# Substitutions in a minibinder against a bacterial PKD domain-containing protein

The binder covers a mostly helical surface of its target, a bacterial PKD domain-containing protein. This surface combines a hydrophobic patch of proline, isoleucine, methionine and tryptophan with polar and charged groups nearby. The structures and outcomes described here are all computed, and no binding has been measured.

Target sequence: MKFALLTLFSLAISLQLFGQKPNLEMRESKRVITLDDEKGGNTSVELRSVFTPAGTKKVGTEWVISGVKGKDWEFVKGDEKSDIIELSFKRVGNYSVSLNVTYAVKKTLKNGEIEEEEFDLSVDNDNFITVTNNLDELTQLHADSNFIKLVKRSGDYTVKEKYANDPTPYIFLAKGLYGVYRKDLKDPMIKDPFEEAITACATAIERDENGVFKMPIHKMWLNGFQLELLNNGVRYVLDEEDGYPVVYSNESKDKTAETLAEILDACESYSTITRNPMGIQLISAAVRYNNRDAKTANLIWKTEIPALLNLTDKEFESWTQADKDALRVGLILSAQALIKRDNSTVNVRPMLKKAEKWFEYDQEWIAFYEKKYNSFSEQ

Starting binder: MTRREQMEEKIEEVKEFLELLKADPEDPEELRVLIKLFFNLVYMGEGFDLTEEEVEWFVEKLR

Each mutant is compared with the parent, meaning the best design so far, and a substitution is carried forward only if it improves on that design.

1. K36F greatly reduces predicted binding. In the parent, Lys36 on the binder's second helix rests against target Ala143 and forms a salt bridge with Asp144. Phenylalanine has no charge to offer the aspartate, which probably explains the loss, although the mutant cannot be placed reliably on the target.

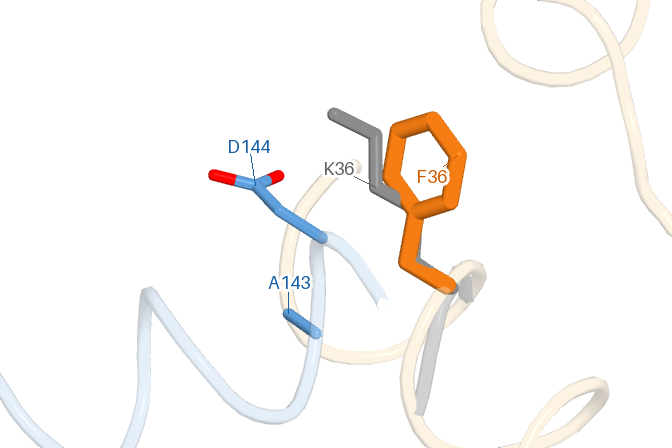
K36F laid onto the parent's pose near target Ala143 and Asp144, with the old side chain gray, the new one orange and target residues blue. Throughout, dashed lines are the polar contacts of just the one model drawn; some don't hold up in repeat predictions, and the text doesn't count them.

2. The F17D mutant is expected to be a far weaker binder. Phe17, on the binder's first helix, lies against target Met220, whereas the aspartate version finds no dependable binding position. A likely cause is the cost of stripping water from a charged group beside the hydrophobic patch.

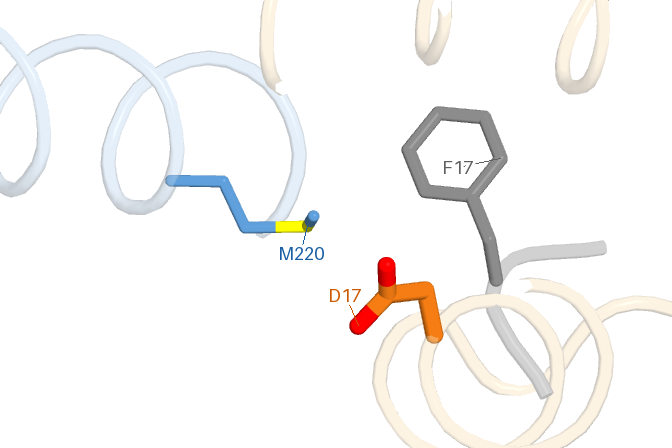
F17D beside target Met220.

3. N40H is predicted to bind worse. Asn40, on the binder's second helix, hydrogen-bonds to target Ser145 and to the backbone of His142 and Ala143. With histidine the binding geometry becomes uncertain. The ring can also form hydrogen bonds, but presumably cannot present them where the smaller amide does.

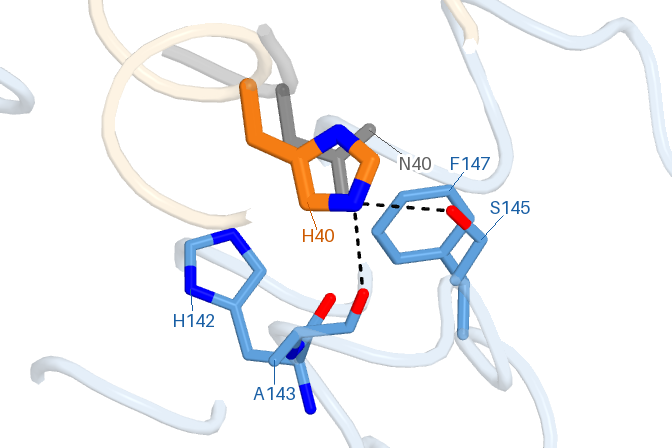
N40H with target His142, Ala143, Ser145 and Phe147.

4. With L41S, predicted binding is greatly improved, and this mutant becomes the parent. Both leucine and serine at this second-helix position contact target Trp221, so the differences lie elsewhere. Binder Phe17 gains a contact with target Ile217, Leu37 with Thr139, and Phe38 with Met220. Meanwhile binder Leu21 loses target Ile217, and binder Met44 loses Tyr178 and Gly179. The smaller side chain may let the helices settle more comfortably around the bulky tryptophan.

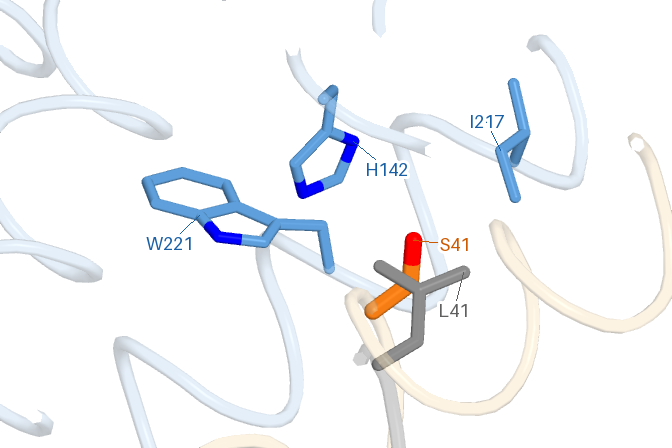
L41S with target His142, Ile217 and Trp221.

5. M44E is inferior by the score. Met44, on the binder's second helix, touches target Phe147 and Arg182, and its backbone hydrogen-bonds to that arginine. Glutamate lies against Tyr178 and Arg182, giving up Phe147 and the hydrogen bond without forming a salt bridge. A new contact between binder Leu37 and target Ile217 apparently fails to compensate.

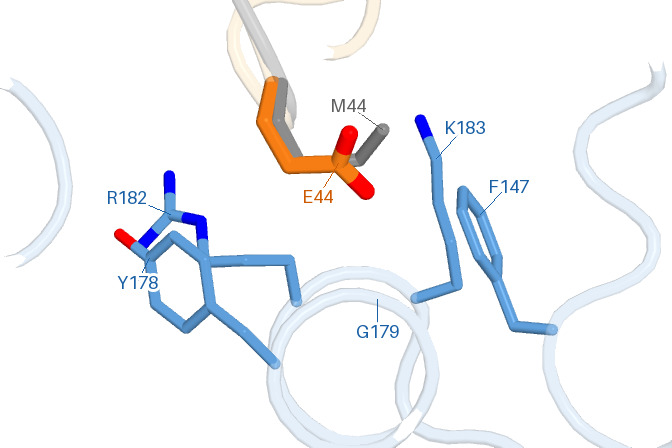
M44E among target Phe147, Tyr178, Gly179, Arg182 and Lys183.

6. M44W also reduces predicted binding. Tryptophan reaches target Tyr178, Gly179 and Arg182 but, like glutamate, loses methionine's contact with Phe147 and the backbone hydrogen bond. That two such different residues share these losses suggests a preference for a slender, flexible, nonpolar chain.

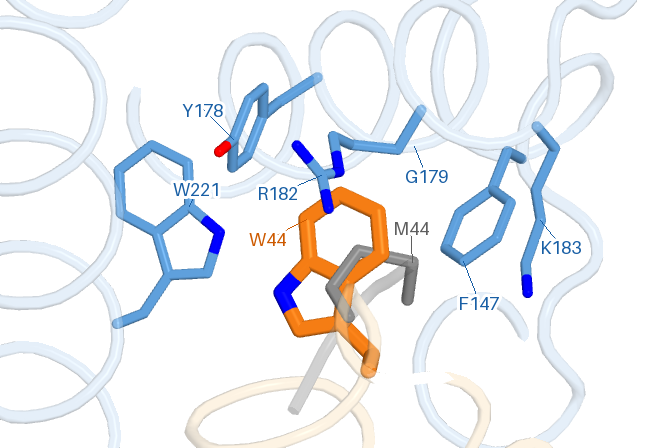
M44W among target Phe147, Tyr178, Gly179, Arg182 and Trp221.

7. E46D leaves predicted binding essentially unchanged, so the parent keeps Glu46. This second-helix residue only grazes target Arg182, and aspartate does the same. Shortening a peripheral side chain while preserving its charge seems to matter little.

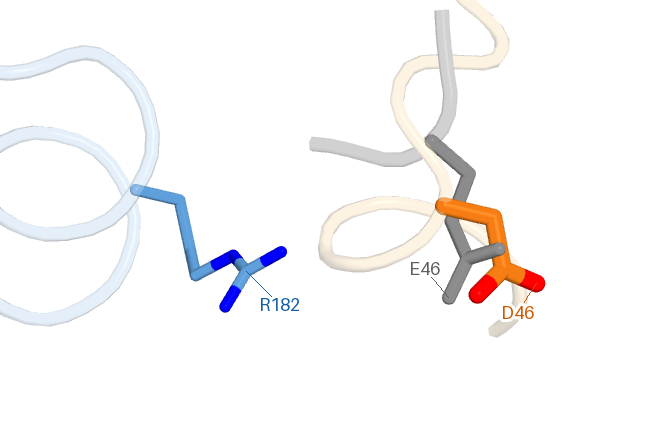
E46D beside target Arg182.

8. The V33L mutant is predicted to bind better and takes over as parent. Val33, on the binder's second helix, scarcely reaches target Gln140 and Ala143. Leucine, one carbon longer, sits against target Thr139, and binder Leu37 regains its contact with target Ile217. The extra reach plausibly tightens the packing at this edge of the interface.

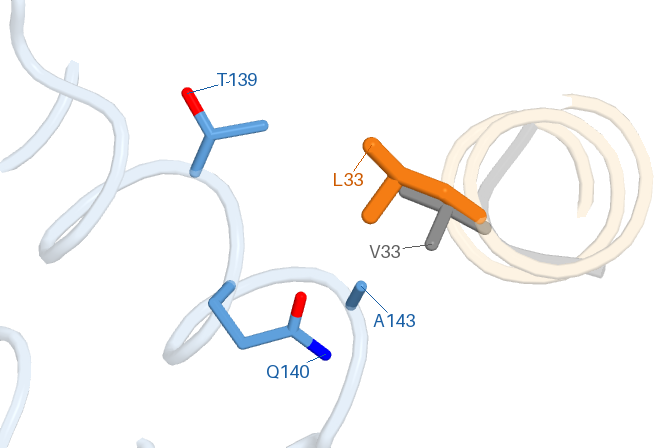
V33L with target Thr139, Gln140 and Ala143.

9. Predicted binding is sharply reduced by N40F. The parent's Asn40 nestles against target His142 while hydrogen-bonding to Ser145 and the backbone of His142 and Ala143. No trustworthy complex emerges for the mutant. A phenyl ring cannot supply these bonds and may also crowd the site.

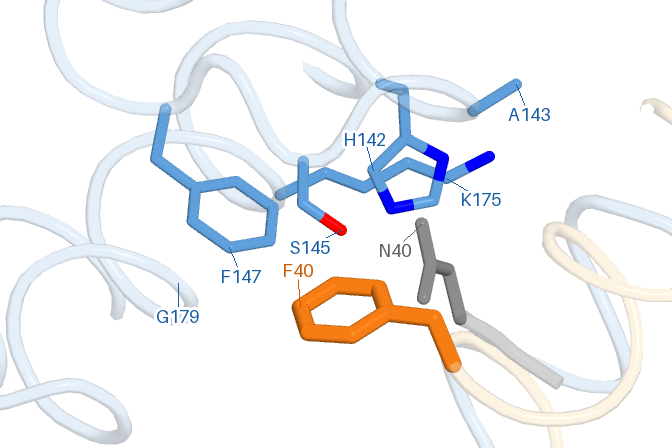
N40F with target His142, Ala143, Ser145, Phe147, Lys175 and Gly179.

10. F17Q is level with the parent by the score and is not retained. Binder Phe17 contacts target Ile217 and Met220, while glutamine keeps only Met220. Neighbors may make up the difference, since binder Leu21 now reaches both residues and binder Ser41 reaches Met220. Set beside F17D, this suggests that the aromatic ring is dispensable, but that a short, charged replacement is poorly tolerated.

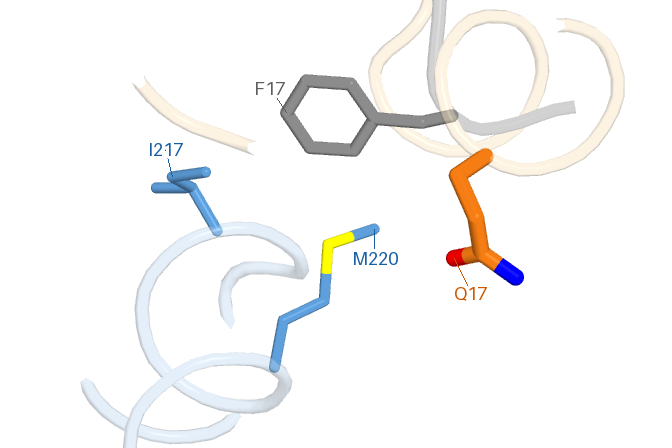
F17Q beside target Ile217 and Met220.

11. M44K is expected to give a much weaker binder. Methionine contacts target Phe147 and Arg182, but the lysine mutant's placement is too uncertain to assign contacts. Repulsion from target Arg182 and Lys183 could explain why lysine, though similar to methionine in shape, costs more than glutamate or tryptophan.

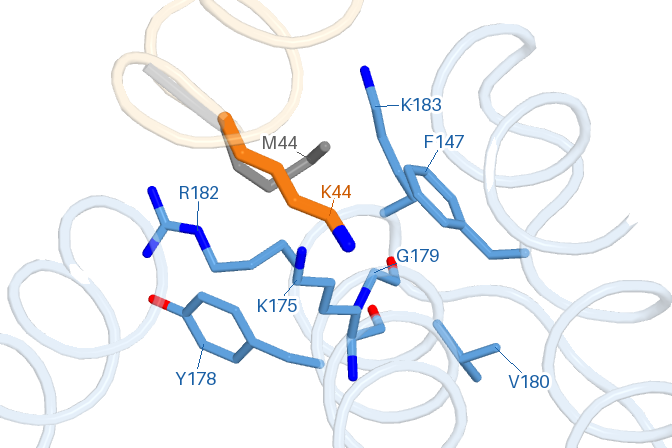
M44K laid onto the parent's pose among target Phe147, Lys175, Tyr178, Arg182 and Lys183.

12. With L33Q, predicted binding is about the same, and the parent keeps Leu33. Glutamine trades leucine's packing against target Thr139 for a hydrogen bond to Gln140. Binder Met44 gains target Tyr178, while binder Leu37 and Phe38 lose Ile217 and Met220, respectively. These gains and losses appear to cancel.

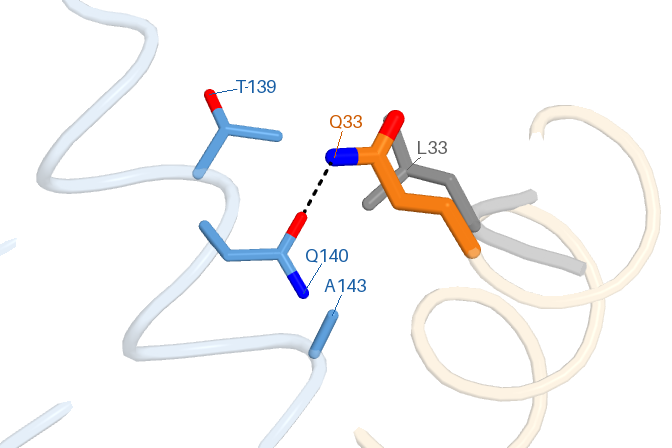
L33Q with target Thr139, Gln140 and Ala143.

13. G45A is superior by the score and is carried forward. Glycine and alanine at this second-helix position both make a backbone hydrogen bond to target Arg182. The adjacent binder residue, Met44, gains a contact with target Tyr178 but loses its own bond to Arg182, an exchange that does not clearly explain the improvement. Alanine favors helical structure more than glycine does and may steady this turn.

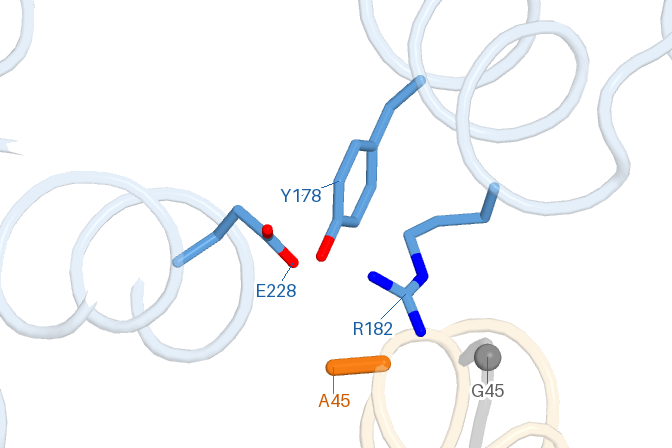
G45A, with the old binder laid onto the new pose, near target Tyr178, Arg182 and Glu228.

14. The N40S mutant is predicted to bind far worse. Like asparagine, serine touches target His142 and hydrogen-bonds to its backbone and to Ser145, so the contacts do not account for the loss. Since larger and smaller replacements both fare poorly, the exact reach and geometry of the amide may be what matters.

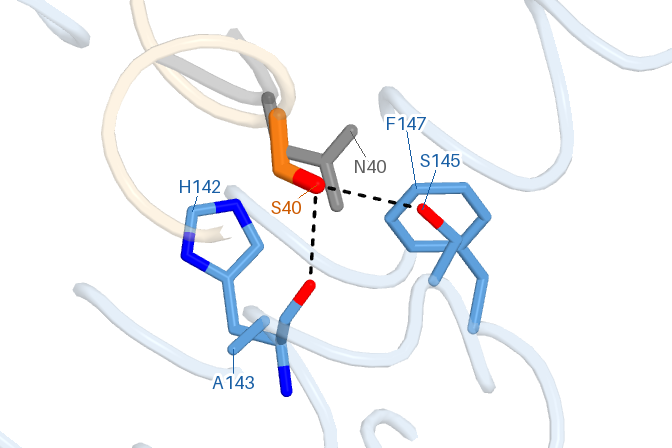
N40S with target His142, Ala143, Ser145 and Phe147.

The best design overall is mutant 13, which combines V33L, L41S and G45A. Its interface is modelled with confidence, and it is predicted to bind far better than the starting binder.

Final binder: MTRREQMEEKIEEVKEFLELLKADPEDPEELRLLIKLFFNSVYMAEGFDLTEEEVEWFVEKLR

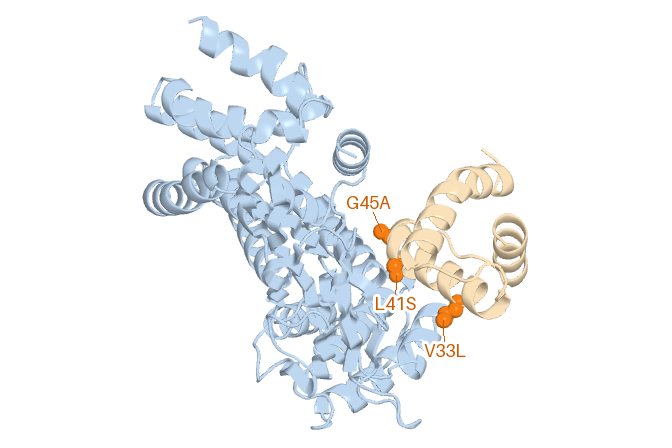
The final complex, with the target pale blue, the binder pale orange and the side chains that differ from the start shown as orange spheres.

The predictions favor a binder whose second helix carries most of the interface. They call for lysine at position 36 to pair with target Asp144, asparagine at 40 to hydrogen-bond with target His142 and Ser145, and methionine at 44 to lie among target Phe147, Tyr178 and Arg182. They prefer a small serine to leucine at 41, opposite target Trp221, and alanine to glycine at 45. At 33, leucine outperforms the shorter valine, and glutamine serves about as well as leucine. On the first helix, position 17 accepts phenylalanine or glutamine against target Met220.

The changes to avoid, by the same predictions, are an aromatic ring in place of binder Lys36, aspartate facing the hydrophobic patch at 17, a ring or a shorter side chain at 40, and charge or bulk at 44, above all a positive charge.